A binder for this site on 2-phosphoglycerate kinase from Bacillota has to handle mixed chemistry. Leucine and isoleucine side chains lie among histidines, small polar residues and exposed backbone, so covering the greasy parts risks burying polar groups without a partner. The starting design was a 65-residue minibinder that met this surface mainly with two helices. All structures and binding effects here were computed, not measured.

Target: MVILIGGVSCTGKTVMAQKLLEKYKIPYLSIDHIKMGLIHGSKYCDFSATDGDNELTYKLWPIVKGIIMTNIENGQHIIIEGCYLPPEQIGDFESNYLKQIIALYIGFSKNYLEKHFDSGIIEHRSEIEQKEIDNYYMNKDNYIKLHSQVKELCEKNNAQFFEINDNYTEEINNVYKWIDEQVEAKMQS

Starting binder: NRPMTAWEVLAEMNLLMNEHDLEAVPEAQRLFGLAIYAYAAGDDEAAREYYRQFRREYLGIDDDR

Predicted structure:
Amino acid sequence: MVILIGGVSCTGKTVMAQKLLEKYKIPYLSIDHIKMGLIHGSKYCDFSATDGDNELTYKLWPIVKGIIMTNIENGQHIIIEGCYLPPEQIGDFESNYLKQIIALYIGFSKNYLEKHFDSGIIEHRSEIEQKEIDNYYMNKDNYIKLHSQVKELCEKNNAQFFEINDNYTEEINNVYKWIDEQVEAKMQS
Amino acid sequence: NRPMTAWEVLAEMNLLMNEHDLEAVPEAQRLFGLAIYAYAAGDDEAAREYYRQFRREYLGIDDDR
Repeated sequence: MVILIGGVSCTGKTVMAQKLLEKYKIPYLSIDHIKMGLIHGSKYCDFSATDGDNELTYKLWPIVKGIIMTNIENGQHIIIEGCYLPPEQIGDFESNYLKQIIALYIGFSKNYLEKHFDSGIIEHRSEIEQKEIDNYYMNKDNYIKLHSQVKELCEKNNAQFFEINDNYTEEINNVYKWIDEQVEAKMQS
Repeated sequence: NRPMTAWEVLAEMNLLMNEHDLEAVPEAQRLFGLAIYAYAAGDDEAAREYYRQFRREYLGIDDDR
């Protein structure tokens, strides 16, 4: 069983992966660690940290896909989190892999970001990992656009998308409940 | 207790990089990248060597048996 947690940076994906590890004893990998590890650990790496998100997604996805398939084939459980998970390609897995994949995306609404961009980071710091806060220094309007684009892509491709609109702590619990239901269903099969 | 597989090394290094704030340290990132290639090659011995180096240099652990 593989759990994929996607979405724009600073949505609490790493914290969620850590909490799921504590609950289910399932290890997790951060795609950002894979990215930076390949950049620094390989003389054959053909991408850099400054490349665009679409290019990075294209080049990282075959590697991440290989990890997903290998874990399923070996009967190993894993959580993979990051902003380089393409919603449009999750459905391309054959049914024997796809039935073992739980994929979800987390995003912020325009309303949430307009209310919480400047103060929400400080008030919800324990819910959002500090390194994701550092990546949040981008322009608010650009950040709203990025979340809207992921939402639209998820809707177009029937990928599970969770939008945080007002109260992060209350609304993120609905995401954890949904994950627990999916995990229960997979563990019984 | 059996030796770690390359997969187990990769999962543990990912966790420790977050727990010890090593994710922005270029040499720790390099060792993680090397562990990815060891995993892809099925080379458990190479992965364990990168893990021993990681623990020694960044966690202060000289023997992780």

## Candidate 1: positions 17 and 23

The first candidate changed the binder's methionine 17 to phenylalanine and glutamate 23 to glycine. Met17 had rested against the target's His33, and Glu23 had formed a salt bridge with its Lys131. The pair was predicted to diminish binding. No reliable complex emerged; the rigid ring or the missing charge could have been responsible.

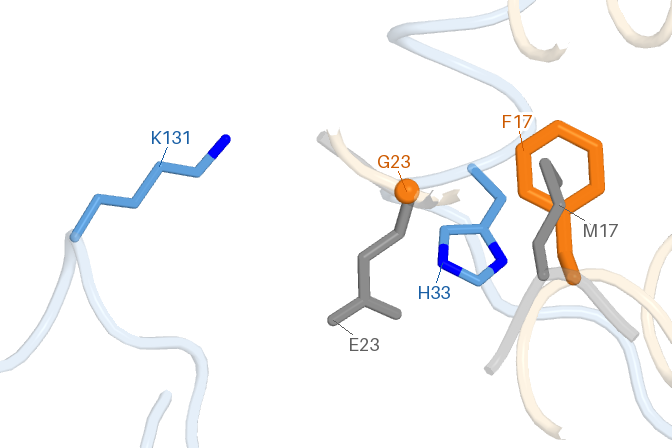
Methionine 17 to phenylalanine and glutamate 23 to glycine near target His33 and Lys131, with old side chains gray, new ones orange and target residues blue. Only one of the repeated predictions is pictured each time, with dashes for its possible hydrogen bonds; the text counts only contacts that most of the models share.

## Candidate 2: position 37

Next came tyrosine 37 to glutamine, in the second helix, where the tyrosine had touched the target's Leu38 and hydrogen-bonded to Ser42. Predicted binding rose sharply, making this the running best. Glutamine lay against target Ser42 and hydrogen-bonded to the backbone of Gly41, suggesting that a flexible amide suited this polar edge better than a ring.

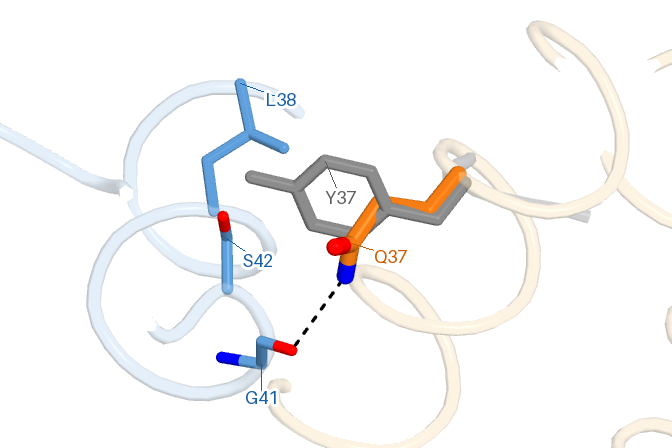
Tyrosine 37 to glutamine, with target Leu38, Gly41 and Ser42.

## Candidate 3: position 29

Mutating glutamine 29 to leucine replaced a side chain that touched the target's Met36 and hydrogen-bonded to His40. This was predicted to boost binding and was kept. Leucine still contacted both, and its nonpolar surface probably outweighed the lost hydrogen bond.

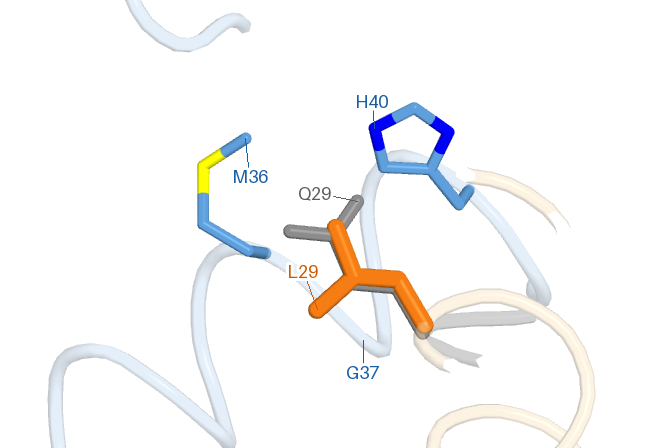
Glutamine 29 to leucine, with target Met36, Gly37 and His40.

## Candidate 4: position 10

In the first helix, leucine 10 to valine shortened a residue that leaned on the target's Leu29. Predicted binding fell steeply, and no dependable pose remained. Valine may have lacked the reach, and its branching near the backbone is less comfortable in a helix.

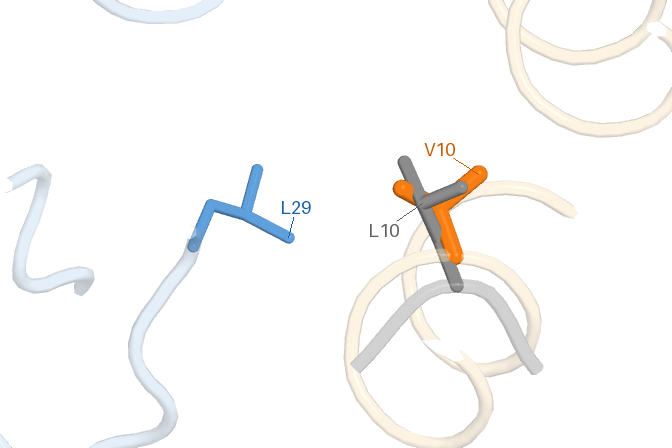
Leucine 10 to valine, with target Leu29.

## Candidate 5: positions 17 and 24

This candidate combined methionine 17 to leucine, against the target's His33, with alanine 24 to tyrosine, at a loop position lacking steady contact. Together they were predicted to boost binding, and both were carried forward. Leu17 kept the histidine contact and Tyr24 found no lasting partner, so the contacts did not explain the gain.

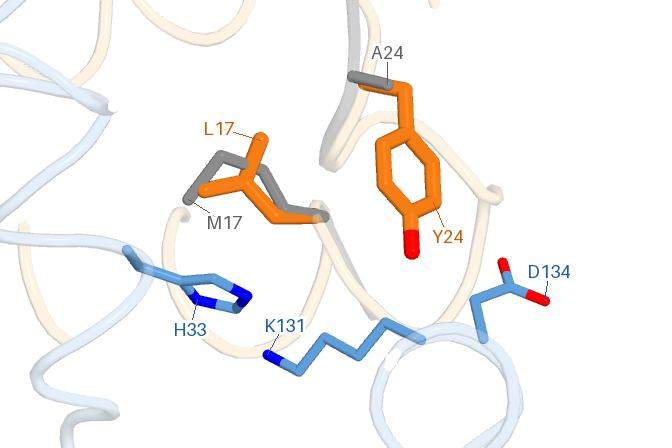
Methionine 17 to leucine and alanine 24 to tyrosine, with target His33, Lys131 and Asp134.

## Candidate 6: positions 18, 32 and 37

Here the mutations were asparagine 18 to threonine, phenylalanine 32 to tyrosine and glutamine 37 to tyrosine. On the target, Asn18 had hydrogen-bonded to Tyr28 and His33, Phe32 had touched His33, and Gln37 had bonded to the Gly41 backbone. The trio was predicted to diminish binding. Thr18 only grazed the target, Tyr32 stayed against the histidine, and Tyr37 resumed its original contacts. Undoing candidate 2 plausibly contributed.

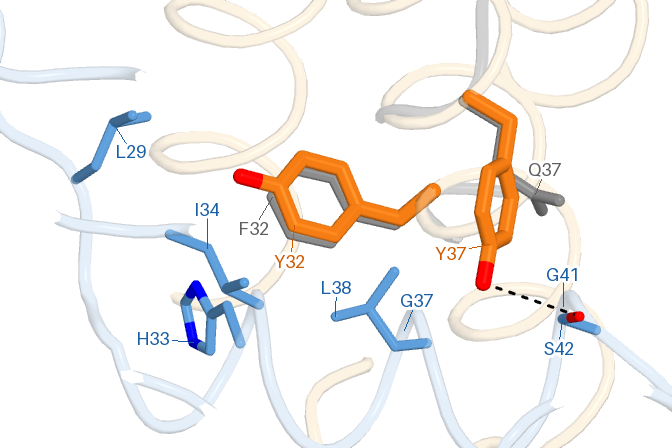
Glutamine 37 to tyrosine and phenylalanine 32 to tyrosine, with target His33, Ile34, Leu38, Gly41 and Ser42.

## Candidate 7: positions 10, 23 and 39

Leucine 10 to valine returned alongside glutamate 23 to leucine and tyrosine 39 to alanine. The old residues had respectively touched the target's Leu29, touched His33, and brushed Ile67, Thr70 and Asn71. A large predicted loss of binding followed, without a credible pose. Val10 had been costly alone and may have sufficed here.

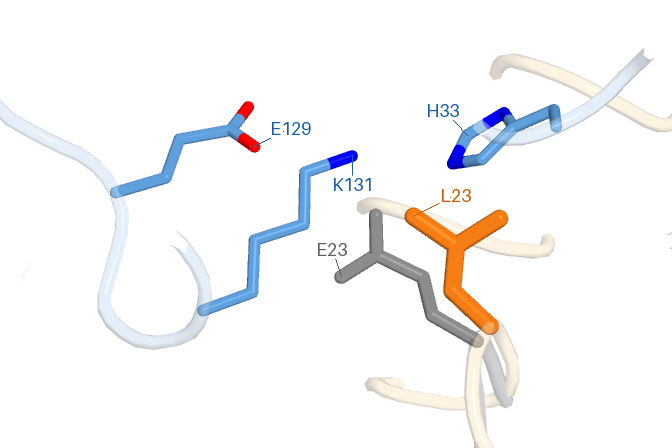
Glutamate 23 to leucine, overlaid on the earlier pose, with target His33, Glu129 and Lys131.

## Candidate 8: positions 7, 18 and 41

This candidate joined tryptophan 7 to asparagine, asparagine 18 to threonine and alanine 41 to glutamate. Trp7 had covered the target's Pro27, Leu29 and Ile78, Asn18 had bonded to Tyr28 and His33, and Ala41 had no steady partner. The set was predicted to boost binding and became the running best.

Asn7 hydrogen-bonded to target Thr70 and Asn71, while Thr18 and Glu41 made little contact. The binder's Tyr39 gained hydrogen bonds to target Thr70 and the backbone of Gly66 and Ile67, though Gln37 lost its backbone bond. Removing the bulky tryptophan may have let the binder settle differently, but no mutation was tested alone.

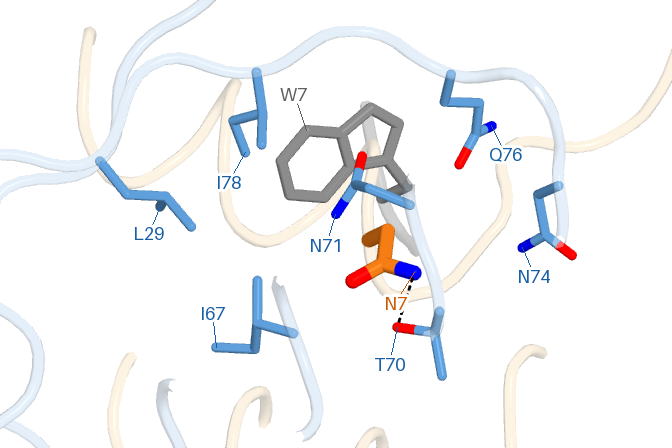
Tryptophan 7 to asparagine, with target Leu29, Thr70, Asn71 and Ile78.

## Candidate 9: position 36

Changing isoleucine 36 to leucine rearranged a side chain nestled against the target's Ile34 and Leu38. The swap was predicted to diminish binding greatly. Leucine touched the same pair, but binder Gln37 lost its bond to target Ser42, and Tyr39 lost both backbone bonds. Isoleucine's shape apparently helped position its neighbours.

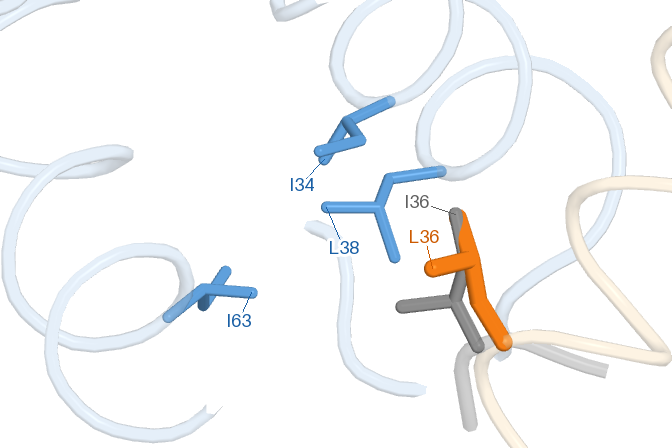
Isoleucine 36 to leucine, with target Ile34, Leu38 and Ile63.

## Candidate 10: positions 7 and 23

Asparagine 7 to isoleucine was paired with glutamate 23 to glutamine. Asn7 had hydrogen-bonded to the target's Thr70 and Asn71, and Glu23 to His33. Predicted binding hardly moved, and the running best stood. Ile7 lay against target Ile67 and Thr70, and Gln23 still touched His33, so packing may have offset the lost bonds.

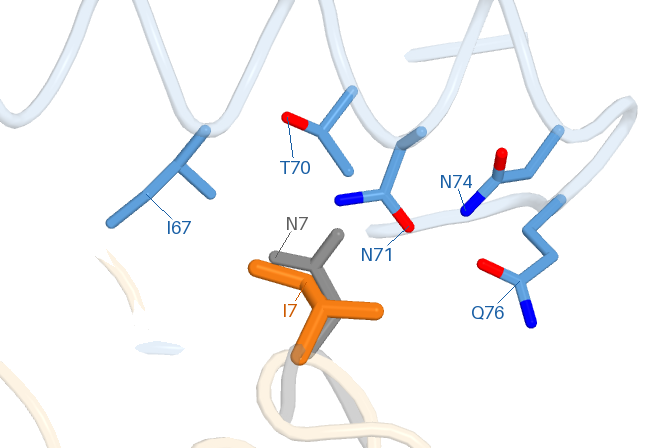
Asparagine 7 to isoleucine, with target Ile67, Thr70 and Asn71.

## Candidate 11: positions 24 and 39

Tyrosine 24 to glutamate came with tyrosine 39 to phenylalanine. Tyr24 had no steady contact, whereas Tyr39 bonded to the target's Gly66, Ile67 and Thr70. These mutations were predicted to diminish binding severely. Phe39 touched all three but lacked the hydroxyl for hydrogen bonding, a likely cost, although Glu24, still without a partner, could have mattered too.

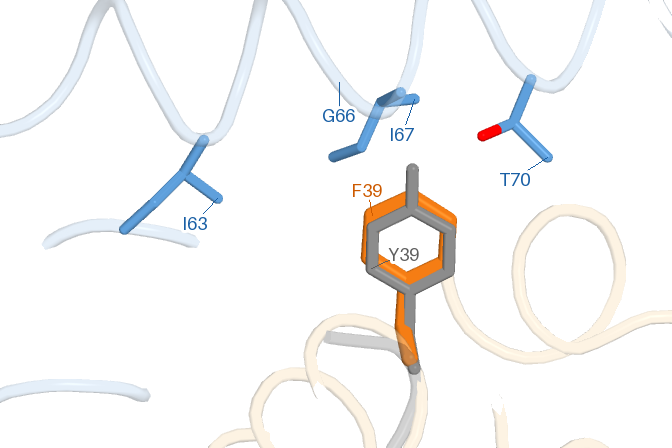
Tyrosine 39 to phenylalanine, with target Gly66, Ile67 and Thr70.

## Candidate 12: position 39

Tyrosine 39 to histidine altered the same hydrogen-bonding residue by itself. Binding was predicted to stay about level, and the mutation was not kept. Histidine lost the backbone bonds but still bonded to target Thr70, and binder Thr5 gained a bond to target Gln76. A polar ring seemed sufficient, perhaps helped by that compensation.

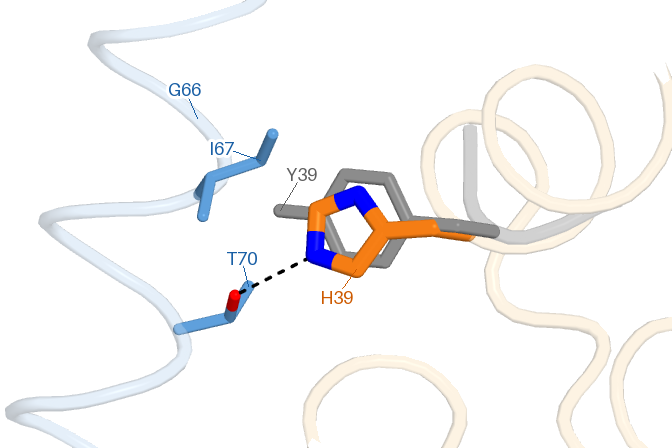
Tyrosine 39 to histidine, with target Gly66, Ile67 and Thr70.

## Candidate 13: positions 32 and 33

Two neighbours changed: phenylalanine 32 to asparagine and glycine 33 to leucine. Phe32 had pressed against the target's His33 and Ile34, while Gly33 skimmed Gly37, Leu38 and Gly41. Predicted binding dropped heavily, leaving no trustworthy pose. Asparagine removed a broad nonpolar surface, and leucine may have crowded the close approach between helices.

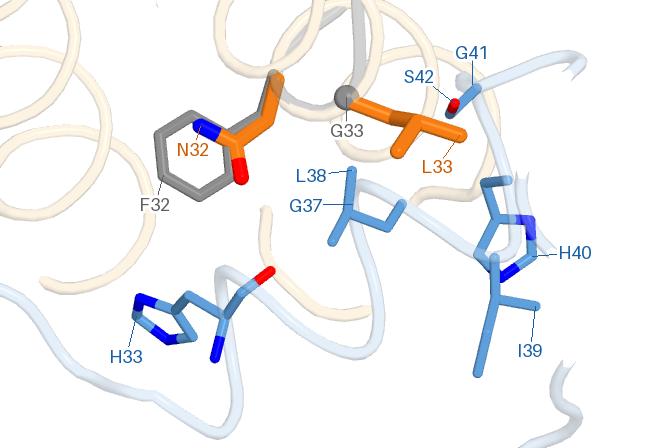
Phenylalanine 32 to asparagine and glycine 33 to leucine, overlaid on the earlier pose, with target His33, Gly37, Leu38 and Gly41.

## Candidate 14: positions 10 and 17

Leucine 10 to arginine and leucine 17 to tryptophan enlarged two residues, one lightly touching the target's Leu29 and Ile67, the other resting on His33. This was predicted to diminish binding substantially. No convincing complex formed, perhaps because a charge sat among greasy side chains or tryptophan was too bulky.

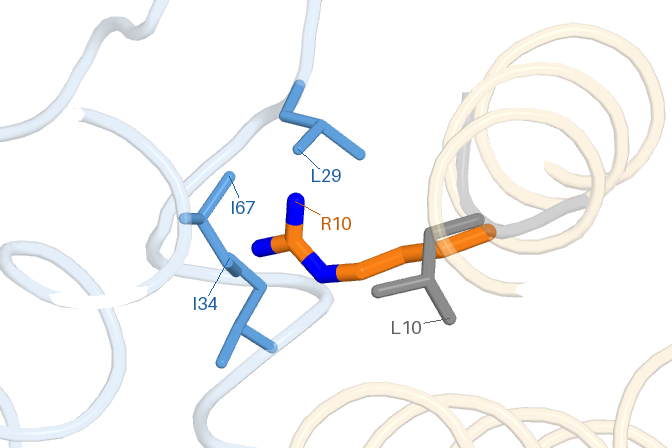
Leucine 10 to arginine, overlaid on the earlier pose, with target Leu29, Ile34 and Ile67.

## Candidate 15: positions 8, 14 and 17

This candidate carried glutamate 8 to serine, asparagine 14 to leucine and leucine 17 to asparagine. Glu8 had grazed the target's Gln76, Leu17 had touched His33, and Asn14 had hydrogen-bonded to His33 and the backbone of Tyr28 and Ser30. The predicted loss of binding was large, and the pose became uncertain. Leu14 could not satisfy that strand's backbone, one plausible cause among the three mutations.

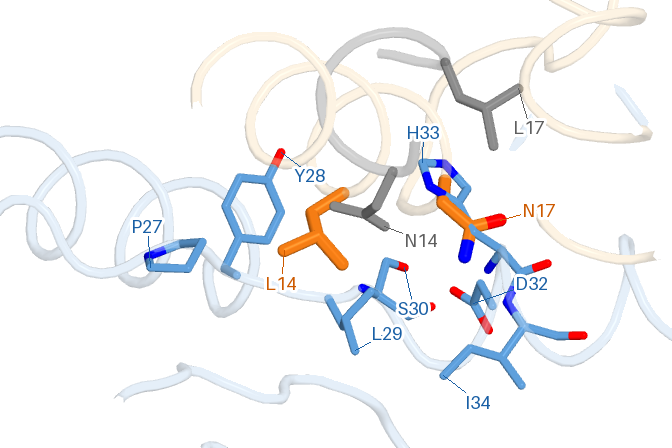
Asparagine 14 to leucine and leucine 17 to asparagine, overlaid on the earlier pose, with target Tyr28, Ser30 and His33.

## Candidate 16: positions 14 and 30

Asparagine 14 to histidine altered that same strand contact, while arginine 30 to serine shortened a residue lying on the target's His40 and Gly41. The combination was predicted to diminish binding. His14 preserved the hydrogen bonds, but Ser30 of the binder touched only His40. Binder Leu17 and Leu29 also left target His33 and Met36 respectively, so poorer packing may have been responsible despite new contacts elsewhere.

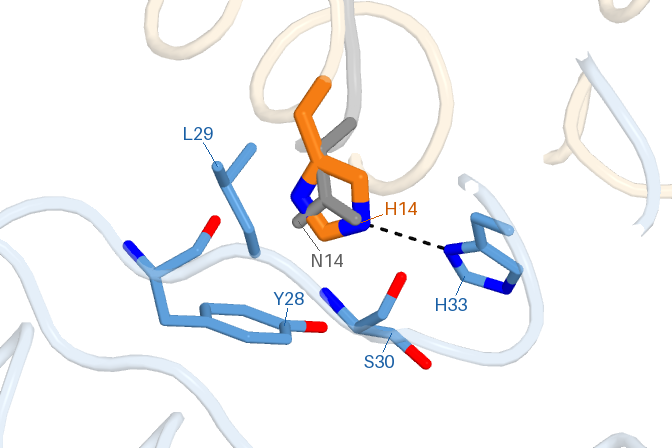
Asparagine 14 to histidine, with target Tyr28, Leu29, Ser30 and His33.

## Candidate 17: positions 26 and 39

Proline 26 to tyrosine, against the target's His40, accompanied tyrosine 39 to phenylalanine, at the hydrogen-bonding site around target Thr70. Binding was predicted to suffer badly. Tyr26 kept the histidine contact, while Phe39 again made no hydrogen bonds. Two large losses sharing Phe39 pointed toward the missing hydroxyl, without isolating it.

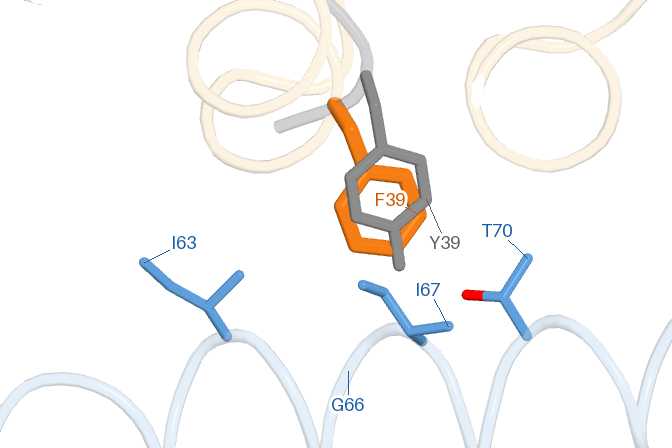
Tyrosine 39 to phenylalanine, with target Ile63, Gly66, Ile67 and Thr70.

## What the target wants

Candidate 8 was the best overall, with a confidently modelled interface and far better predicted binding than the start. It carried Asn7, Leu17, Thr18, Tyr24, Leu29, Gln37 and Glu41.

Final binder: NRPMTANEVLAEMNLLLTEHDLEYVPEALRLFGLAIQAYAEGDDEAAREYYRQFRREYLGIDDDR

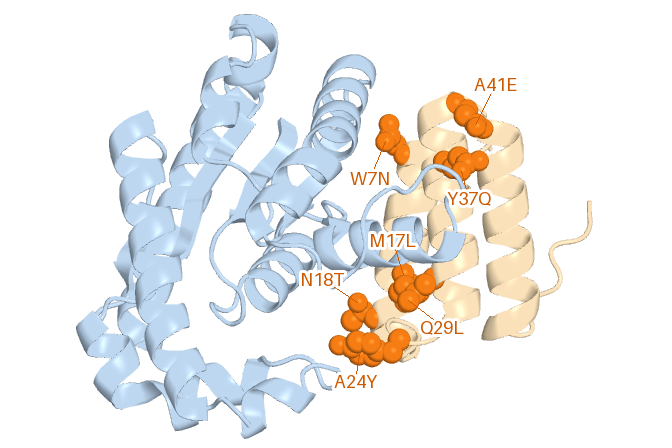
The final complex, with the target pale blue, the binder pale orange and side chains that differ from the start as orange spheres.

The predictions favored a nonpolar centre: binder Ile36 against target Ile34 and Leu38, Phe32 and Leu17 against His33, and Leu29 against Met36 and His40. Around it, they favored hydrogen-bonding side chains: binder Asn14 at the target's strand backbone, Gln37 by Ser42, and tyrosine or histidine at 39 by Thr70. Position 7 appeared to accept asparagine or isoleucine.

The clearest changes to avoid were valine at 10 and leucine at 36, each a conservative swap with a large predicted cost. From combined mutations, the predictions also argued more tentatively against phenylalanine at 39, leucine at 14, large rings at 17 and bulk in place of the binder's Gly33.